Engineer: The target is peptidyl-tRNA hydrolase from Aeropyrum pernix: MTGEGYKQAIVVRRDLGMGRGKAAAQAAHASCEAVFLILESGRPEWRRWLEMWRLQGQAKVVLRVESLAELQEVYSKAVEEGLPASFVRDAGKTQLEPGTPTAAAVGPAPSRLVDRITGGLKLF

The starting antibody Fv is: VH: EVQLVESGGGLVQPGGSLRLSCAASGFTFSNYAMNWVRQAPGKGLEWVGQIRSKPYSYTTHYAESVKGRFTISRDDSKNSLYLQMNSLKTEDTAVYYCARSPFKSTLGMDYWGQGTTVTVSS VL: DIVMTQTPLSLSVTPGQPASISCKSSQSLLARNGNSALNWVLQKPGQSPQRLIYEASIRSSGVPDRFSGSGSGTDFTLKISRVEAEDVGVYYCMQSRNGYTFGQGTKLEIK

Predicted starting complex, target first:
Amino acid sequence: MTGEGYKQAIVVRRDLGMGRGKAAAQAAHASCEAVFLILESGRPEWRRWLEMWRLQGQAKVVLRVESLAELQEVYSKAVEEGLPASFVRDAGKTQLEPGTPTAAAVGPAPSRLVDRITGGLKLF
Amino acid sequence: EVQLVESGGGLVQPGGSLRLSCAASGFTFSNYAMNWVRQAPGKGLEWVGQIRSKPYSYTTHYAESVKGRFTISRDDSKNSLYLQMNSLKTEDTAVYYCARSPFKSTLGMDYWGQGTTVTVSS
Amino acid sequence: DIVMTQTPLSLSVTPGQPASISCKSSQSLLARNGNSALNWVLQKPGQSPQRLIYEASIRSSGVPDRFSGSGSGTDFTLKISRVEAEDVGVYYCMQSRNGYTFGQGTKLEIK
Repeated sequence: MTGEGYKQAIVVRRDLGMGRGKAAAQAAHASCEAVFLILESGRPEWRRWLEMWRLQGQAKVVLRVESLAELQEVYSKAVEEGLPASFVRDAGKTQLEPGTPTAAAVGPAPSRLVDRITGGLKLF
Repeated sequence: EVQLVESGGGLVQPGGSLRLSCAASGFTFSNYAMNWVRQAPGKGLEWVGQIRSKPYSYTTHYAESVKGRFTISRDDSKNSLYLQMNSLKTEDTAVYYCARSPFKSTLGMDYWGQGTTVTVSS
Repeated sequence: DIVMTQTPLSLSVTPGQPASISCKSSQSLLARNGNSALNWVLQKPGQSPQRLIYEASIRSSGVPDRFSGSGSGTDFTLKISRVEAEDVGVYYCMQSRNGYTFGQGTKLEIK
């Protein structure tokens, strides 16, 4: 338990061609939504993971996928394995159509569990 | 592997009572809200009610058609969900399923049991 | 209460052909995070219901990619790009925005 690393993986669609600022904002949105989910859930295990992640410096990795289907698969796998996860859409104040899925987050959770979902993905 | 197994169905007369059980395994039962859903013969699915997990104080919600007659409870130490049905009517005749709600409502009900049959008849 | 209306209520499809099912809600199913609380549930003959799609467009694990969901707010569609014999059953849309309400169901048959 203690000594275990904790992280959050943030997965961003590179295929959308978002500018640097927009991609950063979408990554932040996904990260925050996953934290809000934990805080609202009342699940003690997730709350403990969040606390450990914060104490260890809130390690994050930003990864990329090249399609909507890949983004959905990351999210659905995380959900089905019982991990905190978010799936975010653009609000429509950019070049993208309103509601376009842009990013997802997995965790914060033990790194070994996050890596099972996202360990094969490339850095953004 | 997530499993949900309902039991306790049977034949009962109108006005009678019956208690259904759902045994859960393969997941941390106490983390999940749990539902009862029923299906009358030849008909569609009808949500009956839900009980939330301990952080939500085990709050319950019911469809209007069963409110006041049905009570949902759970025992997290036994990984079990219950439905107490009182003042039963012929229209309560159905297959009753238990179903798990994941950690947020937009995810619906992700696992369902095989159902137990309740028949309310004279 | 949110009313869910499915069309058609019955569908007979030649194998290999596409199928489409519409679901409309009486109120918006859009949650604060921008995702719709709309689910598709399949009940195959003699089986319990199983979740097919959640959040309008996300396939559950093990669901073939010939199934796709679309829509937002009040209007939703389930499509099967090429119907196979194993797809027979009753398809329900279900809202989970406020309580749970199922559509009437759409029976899919092979002709």

Analyst: All structures here are computer models, and the effects on binding are predicted from them, not measured.

Engineer: Numbering sequentially along each chain, what does heavy P102R+T106S do?

Analyst: Neither original residue, both in CDR-H3, keeps steady contact with the target. The mutant is predicted to bind worse, so the starting design remains our template, the best so far. No reliable binding pose emerges. The proline may help shape the loop, but the two substitutions cannot be separated.

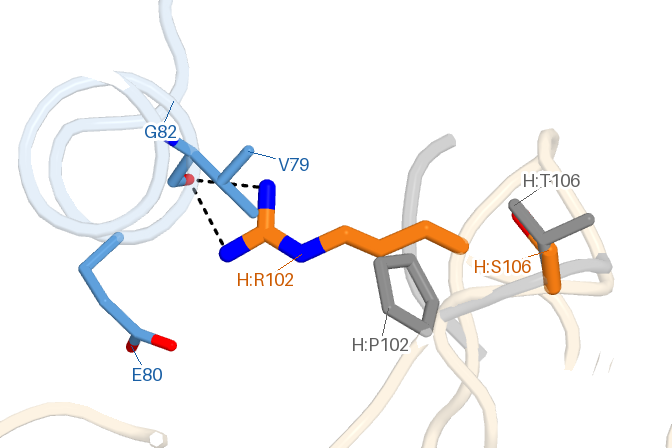
Heavy P102R+T106S near target V79, E80 and G82, with old side chains gray, new ones orange and target residues blue. Each close-up shows one of several predicted models, with close polar atoms joined by dashes; the description keeps to bonds found in a majority of the models.

Engineer: What about light N35Y?

Analyst: This CDR-L1 asparagine hydrogen-bonds to target R89 and the F87 backbone. Tyrosine is expected to hurt, and is dropped. It keeps the backbone bond and lies against target F87, but loses R89. Contacts also change across both antibody chains, suggesting that the bulky ring shifts the binder.

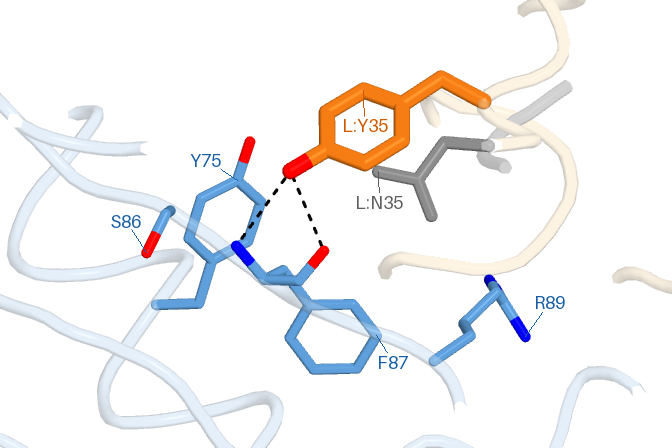
Light N35Y with target Y75, S86, F87 and R89.

Engineer: And heavy Y56K+K104R?

Analyst: Heavy Y56, in CDR-H2, rests on target S41 and hydrogen-bonds to the E40 and S41 backbones. Heavy K104 touches target L37 and hydrogen-bonds to Y75. This mutant is predicted to bind far more tightly and becomes the template. Heavy K56 keeps the E40 bond and S41 packing, while heavy R104 keeps L37. No new contact explains the gain. Added positive charge near target E40 may help, but neither substitution can take the credit alone.

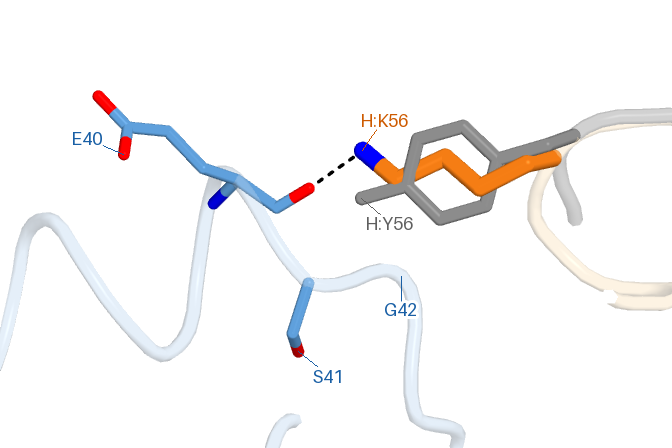
Heavy Y56K with target E40, S41 and G42.

Engineer: How does heavy F103Y + light N35L fare?

Analyst: Heavy F103 sits against the target's hydrophobic L37, W46 and V79, and light N35 bonds to target F87 and R89. Predicted binding is about the same, so the template stays. The tyrosine trades V79 for target R43, while the leucine loses both hydrogen bonds and only grazes the surface. Those bonds may be dispensable, or offset by gains such as a salt bridge from light R51 to target E80.

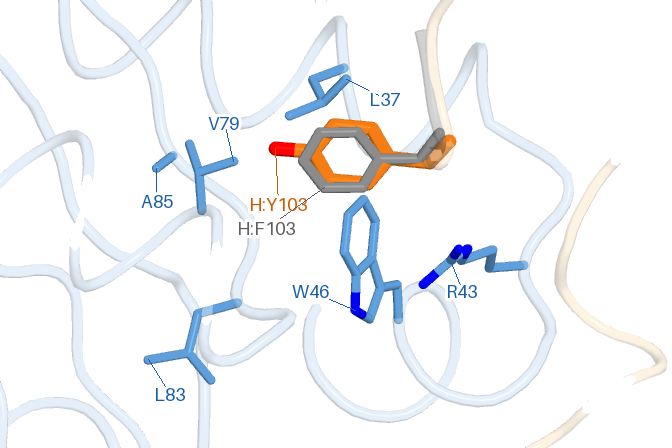
Heavy F103Y with target L37, R43, W46 and V79.

Engineer: What happens with heavy T106A?

Analyst: The threonine has no lasting target contact. Alanine is predicted to impair binding slightly and is not kept. It makes no steady contact either, but heavy F103 loses target L37, so the effect may come through loop shape.

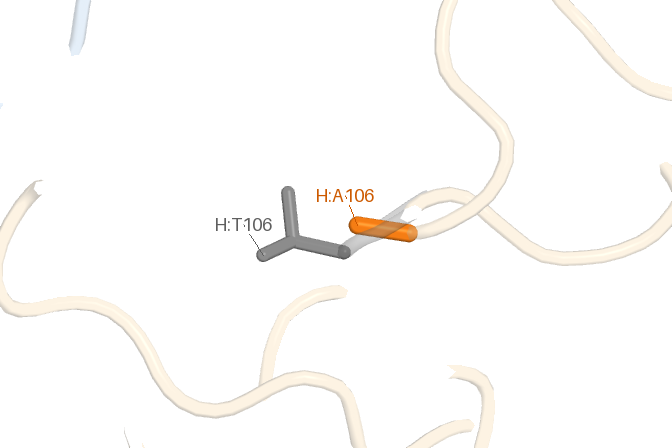
Heavy T106A, with no target residue close enough to draw.

Engineer: And heavy F103M + light E55M?

Analyst: Heavy F103 covers target L37, W46 and V79, while light E55, in CDR-L2, touches and hydrogen-bonds to target Y75. The pair is predicted to bind more weakly and is set aside. Heavy M103 moves to target E40 and S41, and light M55 meets target Y75 and F87 without the hydrogen bond. Either leaving the hydrophobic patch or losing that bond could be responsible.

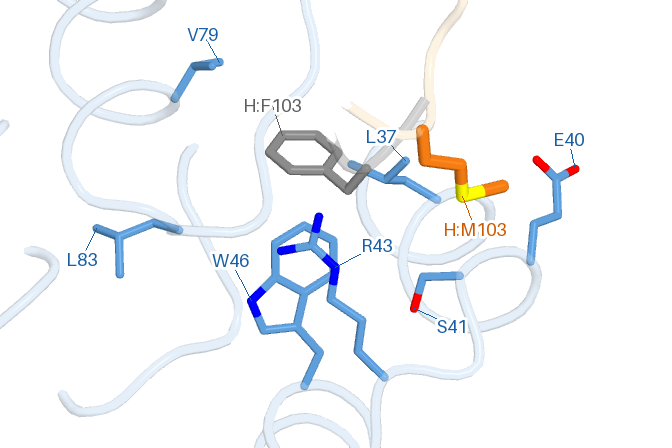
Heavy F103M with target L37, E40, S41, W46 and V79.

Engineer: What about light Y54H, in the framework?

Analyst: The tyrosine only brushes target Y75, S76 and V79. Histidine is expected to hurt, so tyrosine stays. Although histidine presses against Y75 and hydrogen-bonds to S76, heavy K56 and light N35 lose their bonds to the target backbone. The closer local fit may come at the expense of the wider interface.

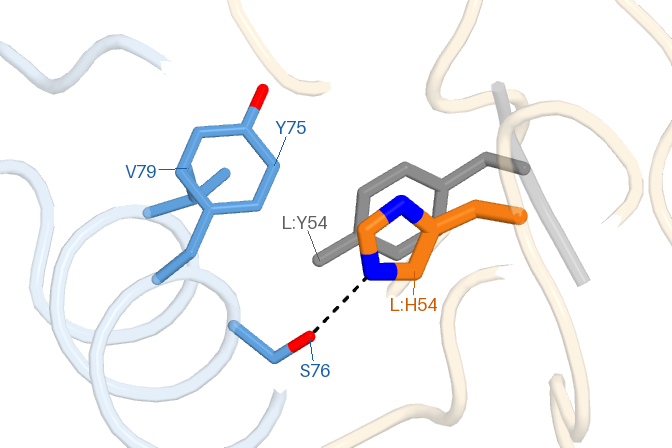
Light Y54H with target Y75, S76 and V79.

Engineer: What does heavy F103Y do alone?

Analyst: The phenylalanine contacts target L37, W46 and V79. With tyrosine, predicted binding hardly moves, and the template stands. The ring holds L37 and W46 but loses V79, so the patch appears to tolerate a hydroxyl without rewarding it.

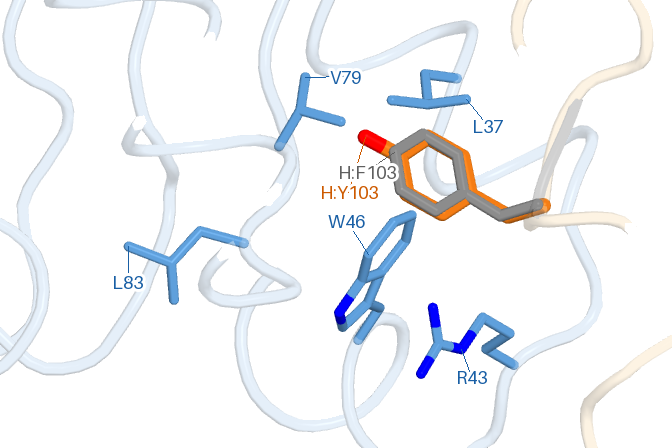
Heavy F103Y with target L37, R43, W46, V79 and L83.

Engineer: And light S61Y?

Analyst: This CDR-L2 serine hydrogen-bonds to target E80. The substitution is predicted to improve binding slightly, and joins the template. Tyrosine lies against target K77 and E80, while heavy Y111 gains a hydrogen bond to E80. The carbon stretches of those charged side chains probably offer the ring a useful surface.

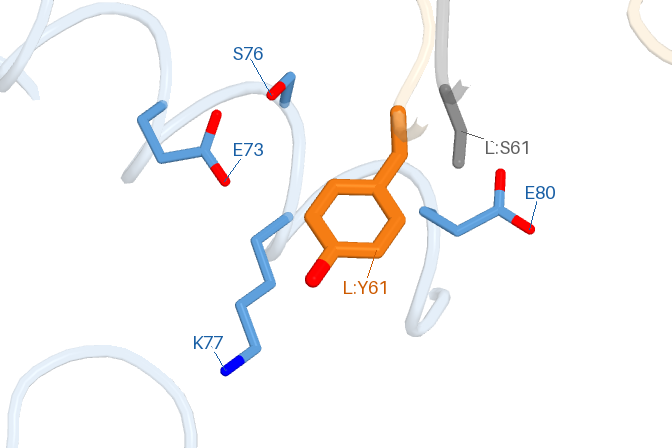
Light S61Y with target E73, S76, K77 and E80.

Engineer: How about heavy R104E + light Y54R?

Analyst: In this template, heavy R104 touches target L37 and hydrogen-bonds to Y75 and the A85 backbone. Light Y54 rests on target V79. The mutant is predicted to bind far worse and is discarded. Its pose is too uncertain to read contacts from. Glutamate cannot donate hydrogen bonds as arginine does, and a charge beside V79 may be costly, so either substitution could be at fault.

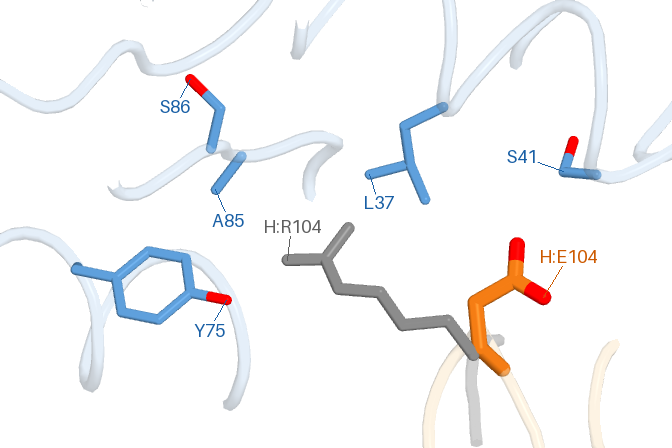
Heavy R104E with target L37, S41, Y75, A85 and S86.

Engineer: What does light N33H do?

Analyst: This CDR-L1 asparagine just reaches target E33. Histidine is predicted to impair binding and is left out. It hydrogen-bonds to target H29 and E33, but heavy Y111 loses its bond to target E80, and light-chain packing against target S76 and V79 disappears. Those losses may outweigh the new bonds.

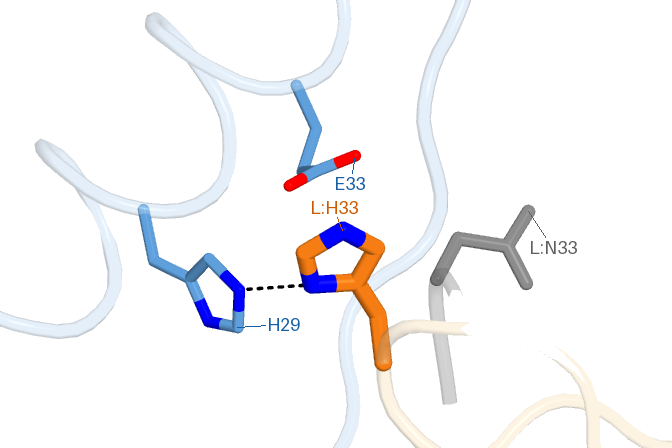
Light N33H with target H29 and E33.

Engineer: And heavy L107F?

Analyst: This CDR-H3 leucine skims target Y75 and V79. With phenylalanine, the antibody is predicted to bind more weakly, so leucine stays. The ring settles against both residues, but heavy F103 loses V79. The two rings may be competing for room.

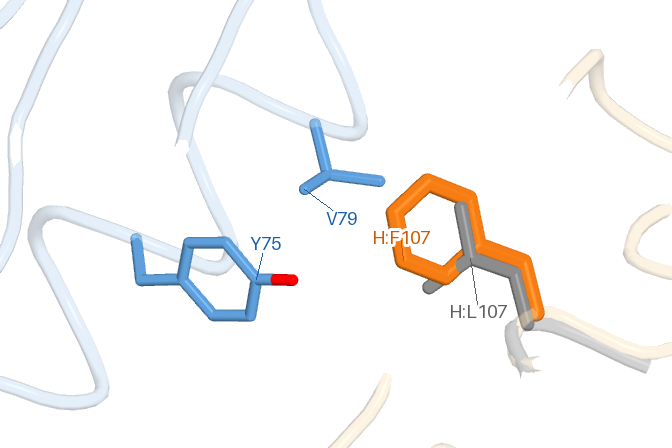
Heavy L107F with target Y75 and V79.

Engineer: What about heavy F103M by itself?

Analyst: The phenylalanine now touches target L37, R43, W46 and V79. Methionine is expected to make little difference and is not adopted. It keeps all but R43, as a flexible hydrophobic chain plausibly can. That points to light E55M, or the combination, in the earlier pair's loss, though the template has since changed.

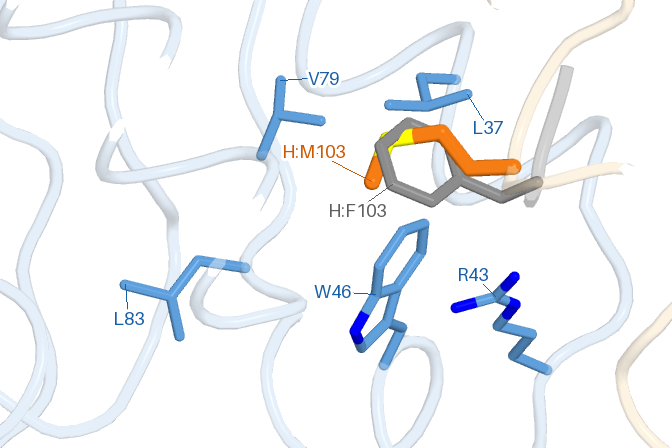
Heavy F103M with target L37, R43, W46, V79 and L83.

Engineer: And heavy F103Y on this template?

Analyst: Starting from those same phenylalanine contacts, predicted binding is again essentially level, and the template is unchanged. Tyrosine adds a hydrogen bond to the target L83 backbone but gives up V79, possibly an even trade.

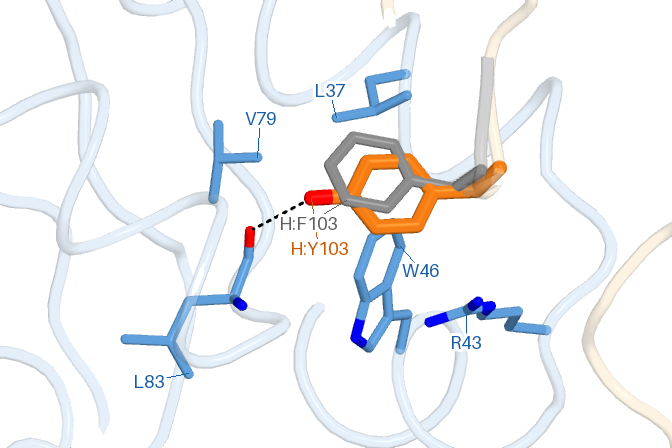
Heavy F103Y with target L37, R43, W46, V79 and L83.

Engineer: How does heavy F103W compare?

Analyst: It replaces the same ring against target L37, R43, W46 and V79. The mutant is predicted to bind slightly better and becomes the template. Tryptophan keeps all those contacts and reaches target G82, so its broader ring probably fills the patch more completely.

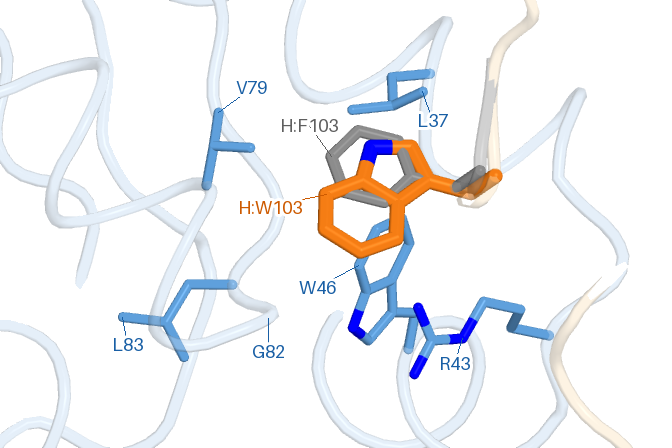
Heavy F103W with target L37, R43, W46, V79 and G82.

Engineer: What happens with heavy N31D?

Analyst: This CDR-H1 asparagine leans on target R43. Aspartate is expected neither to help nor to hurt, and is not carried forward. It does form a salt bridge with R43, but the cost of drawing charges away from water may cancel the attraction.

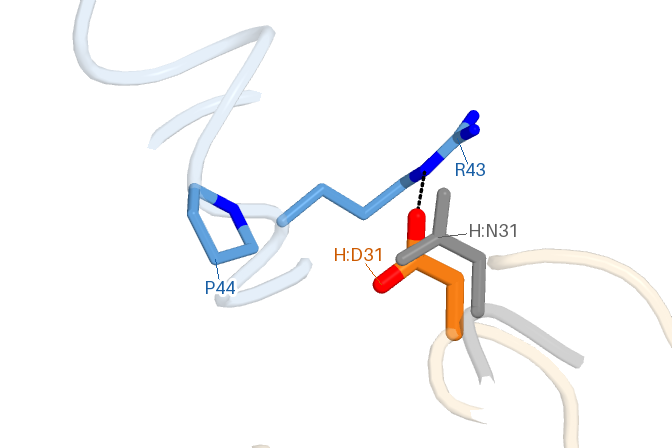
Heavy N31D with target R43 and P44.

Engineer: And light I58L?

Analyst: This CDR-L2 isoleucine nestles among target Q72, Y75, S76 and F87. Leucine is predicted to impair binding severely, so isoleucine stays. The mutant has no dependable pose to inspect. Since the two side chains match in size and differ in branching, the site probably demands a particular shape.

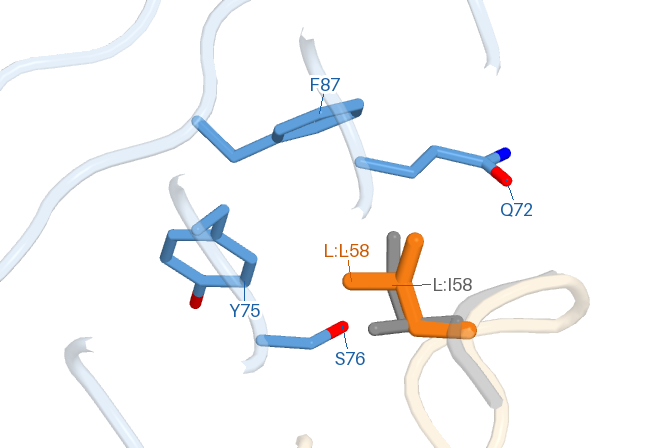
Light I58L with target Q72, Y75, S76 and F87.

Engineer: What about heavy R104V + light R59Q?

Analyst: Heavy R104 contacts target L37, and light R59 only grazes target S76. Predicted binding is much the same, and the template holds. Valine still meets L37 and glutamine still grazes S76, while light N35 loses its hydrogen bonds. Packing may matter more than positive charge at heavy 104, though the paired substitutions could mask each other.

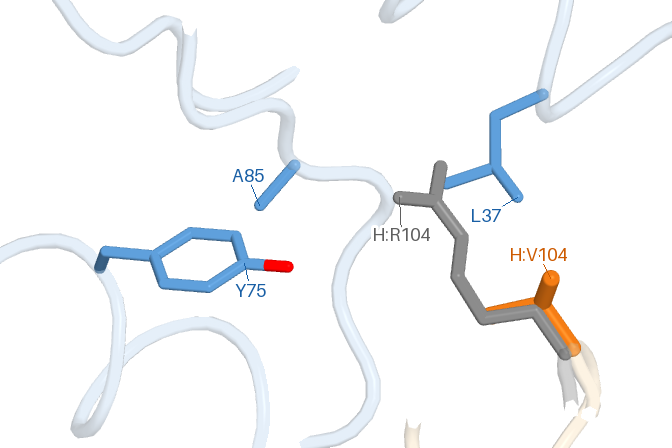
Heavy R104V with target L37, Y75 and A85.

Engineer: And heavy W103I?

Analyst: The tryptophan spans target L37, R43, W46, V79 and G82. Isoleucine is expected to hurt and is not kept. It touches target S41, R43 and W46 but loses L37, V79 and G82. A short, branched side chain seems unable to stretch across the patch.

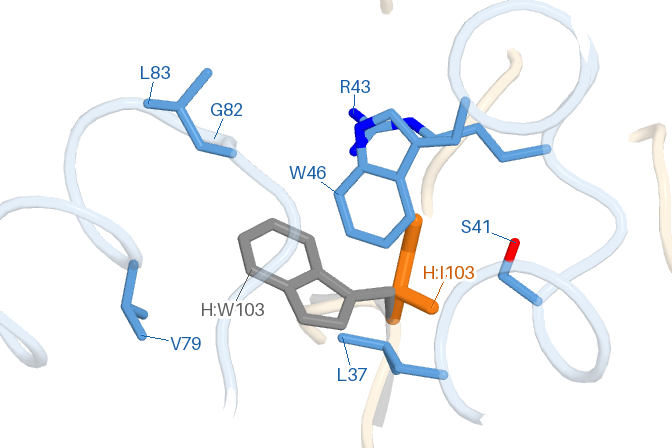
Heavy W103I with target L37, S41, R43, W46, V79 and G82.

Engineer: Which design is best overall?

Analyst: The template carrying heavy Y56K+F103W+K104R and light S61Y is predicted to bind far more tightly than the start, with a confidently modelled interface. Its sequence is: VH: EVQLVESGGGLVQPGGSLRLSCAASGFTFSNYAMNWVRQAPGKGLEWVGQIRSKPKSYTTHYAESVKGRFTISRDDSKNSLYLQMNSLKTEDTAVYYCARSPWRSTLGMDYWGQGTTVTVSS VL: DIVMTQTPLSLSVTPGQPASISCKSSQSLLARNGNSALNWVLQKPGQSPQRLIYEASIRSYGVPDRFSGSGSGTDFTLKISRVEAEDVGVYYCMQSRNGYTFGQGTKLEIK

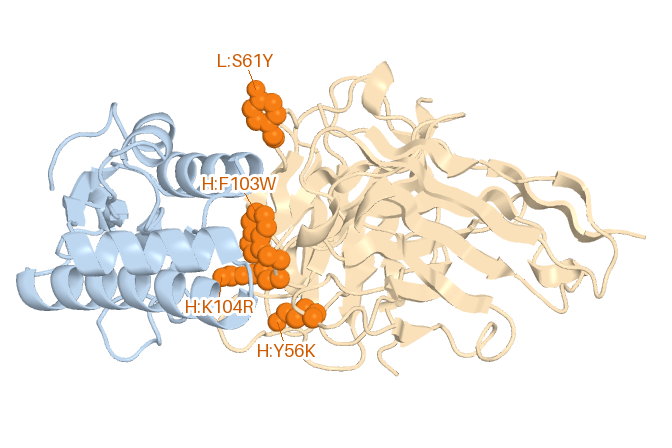
The final complex, with the target pale blue, the binder pale orange and side chains that differ from the start as orange spheres.

Engineer: So what does this target want from a binder?

Analyst: The predictions favor a large hydrophobic side chain at heavy 103, against target L37, W46 and V79. Tryptophan is slightly ahead of phenylalanine, which tyrosine and methionine roughly match. They also favor isoleucine at light 58, against target Q72, Y75, S76 and F87, and probably a hydrogen-bonding partner for Y75 at light 55. The largest predicted gain comes from heavy K56 and R104 together, beside target E40 and L37, while tyrosine at light 61 adds a little over target E80.

They disfavor isoleucine at heavy 103, leucine at light 58, the rings tried at heavy 107 and light 33 and 35, histidine at light 54, and heavy R104E combined with light Y54R. Heavy P102 and T106 look best left alone despite lacking steady contacts. An extra hydrogen bond or salt bridge is not enough to improve predicted binding, so the better prospect is added packing that preserves the surrounding contacts.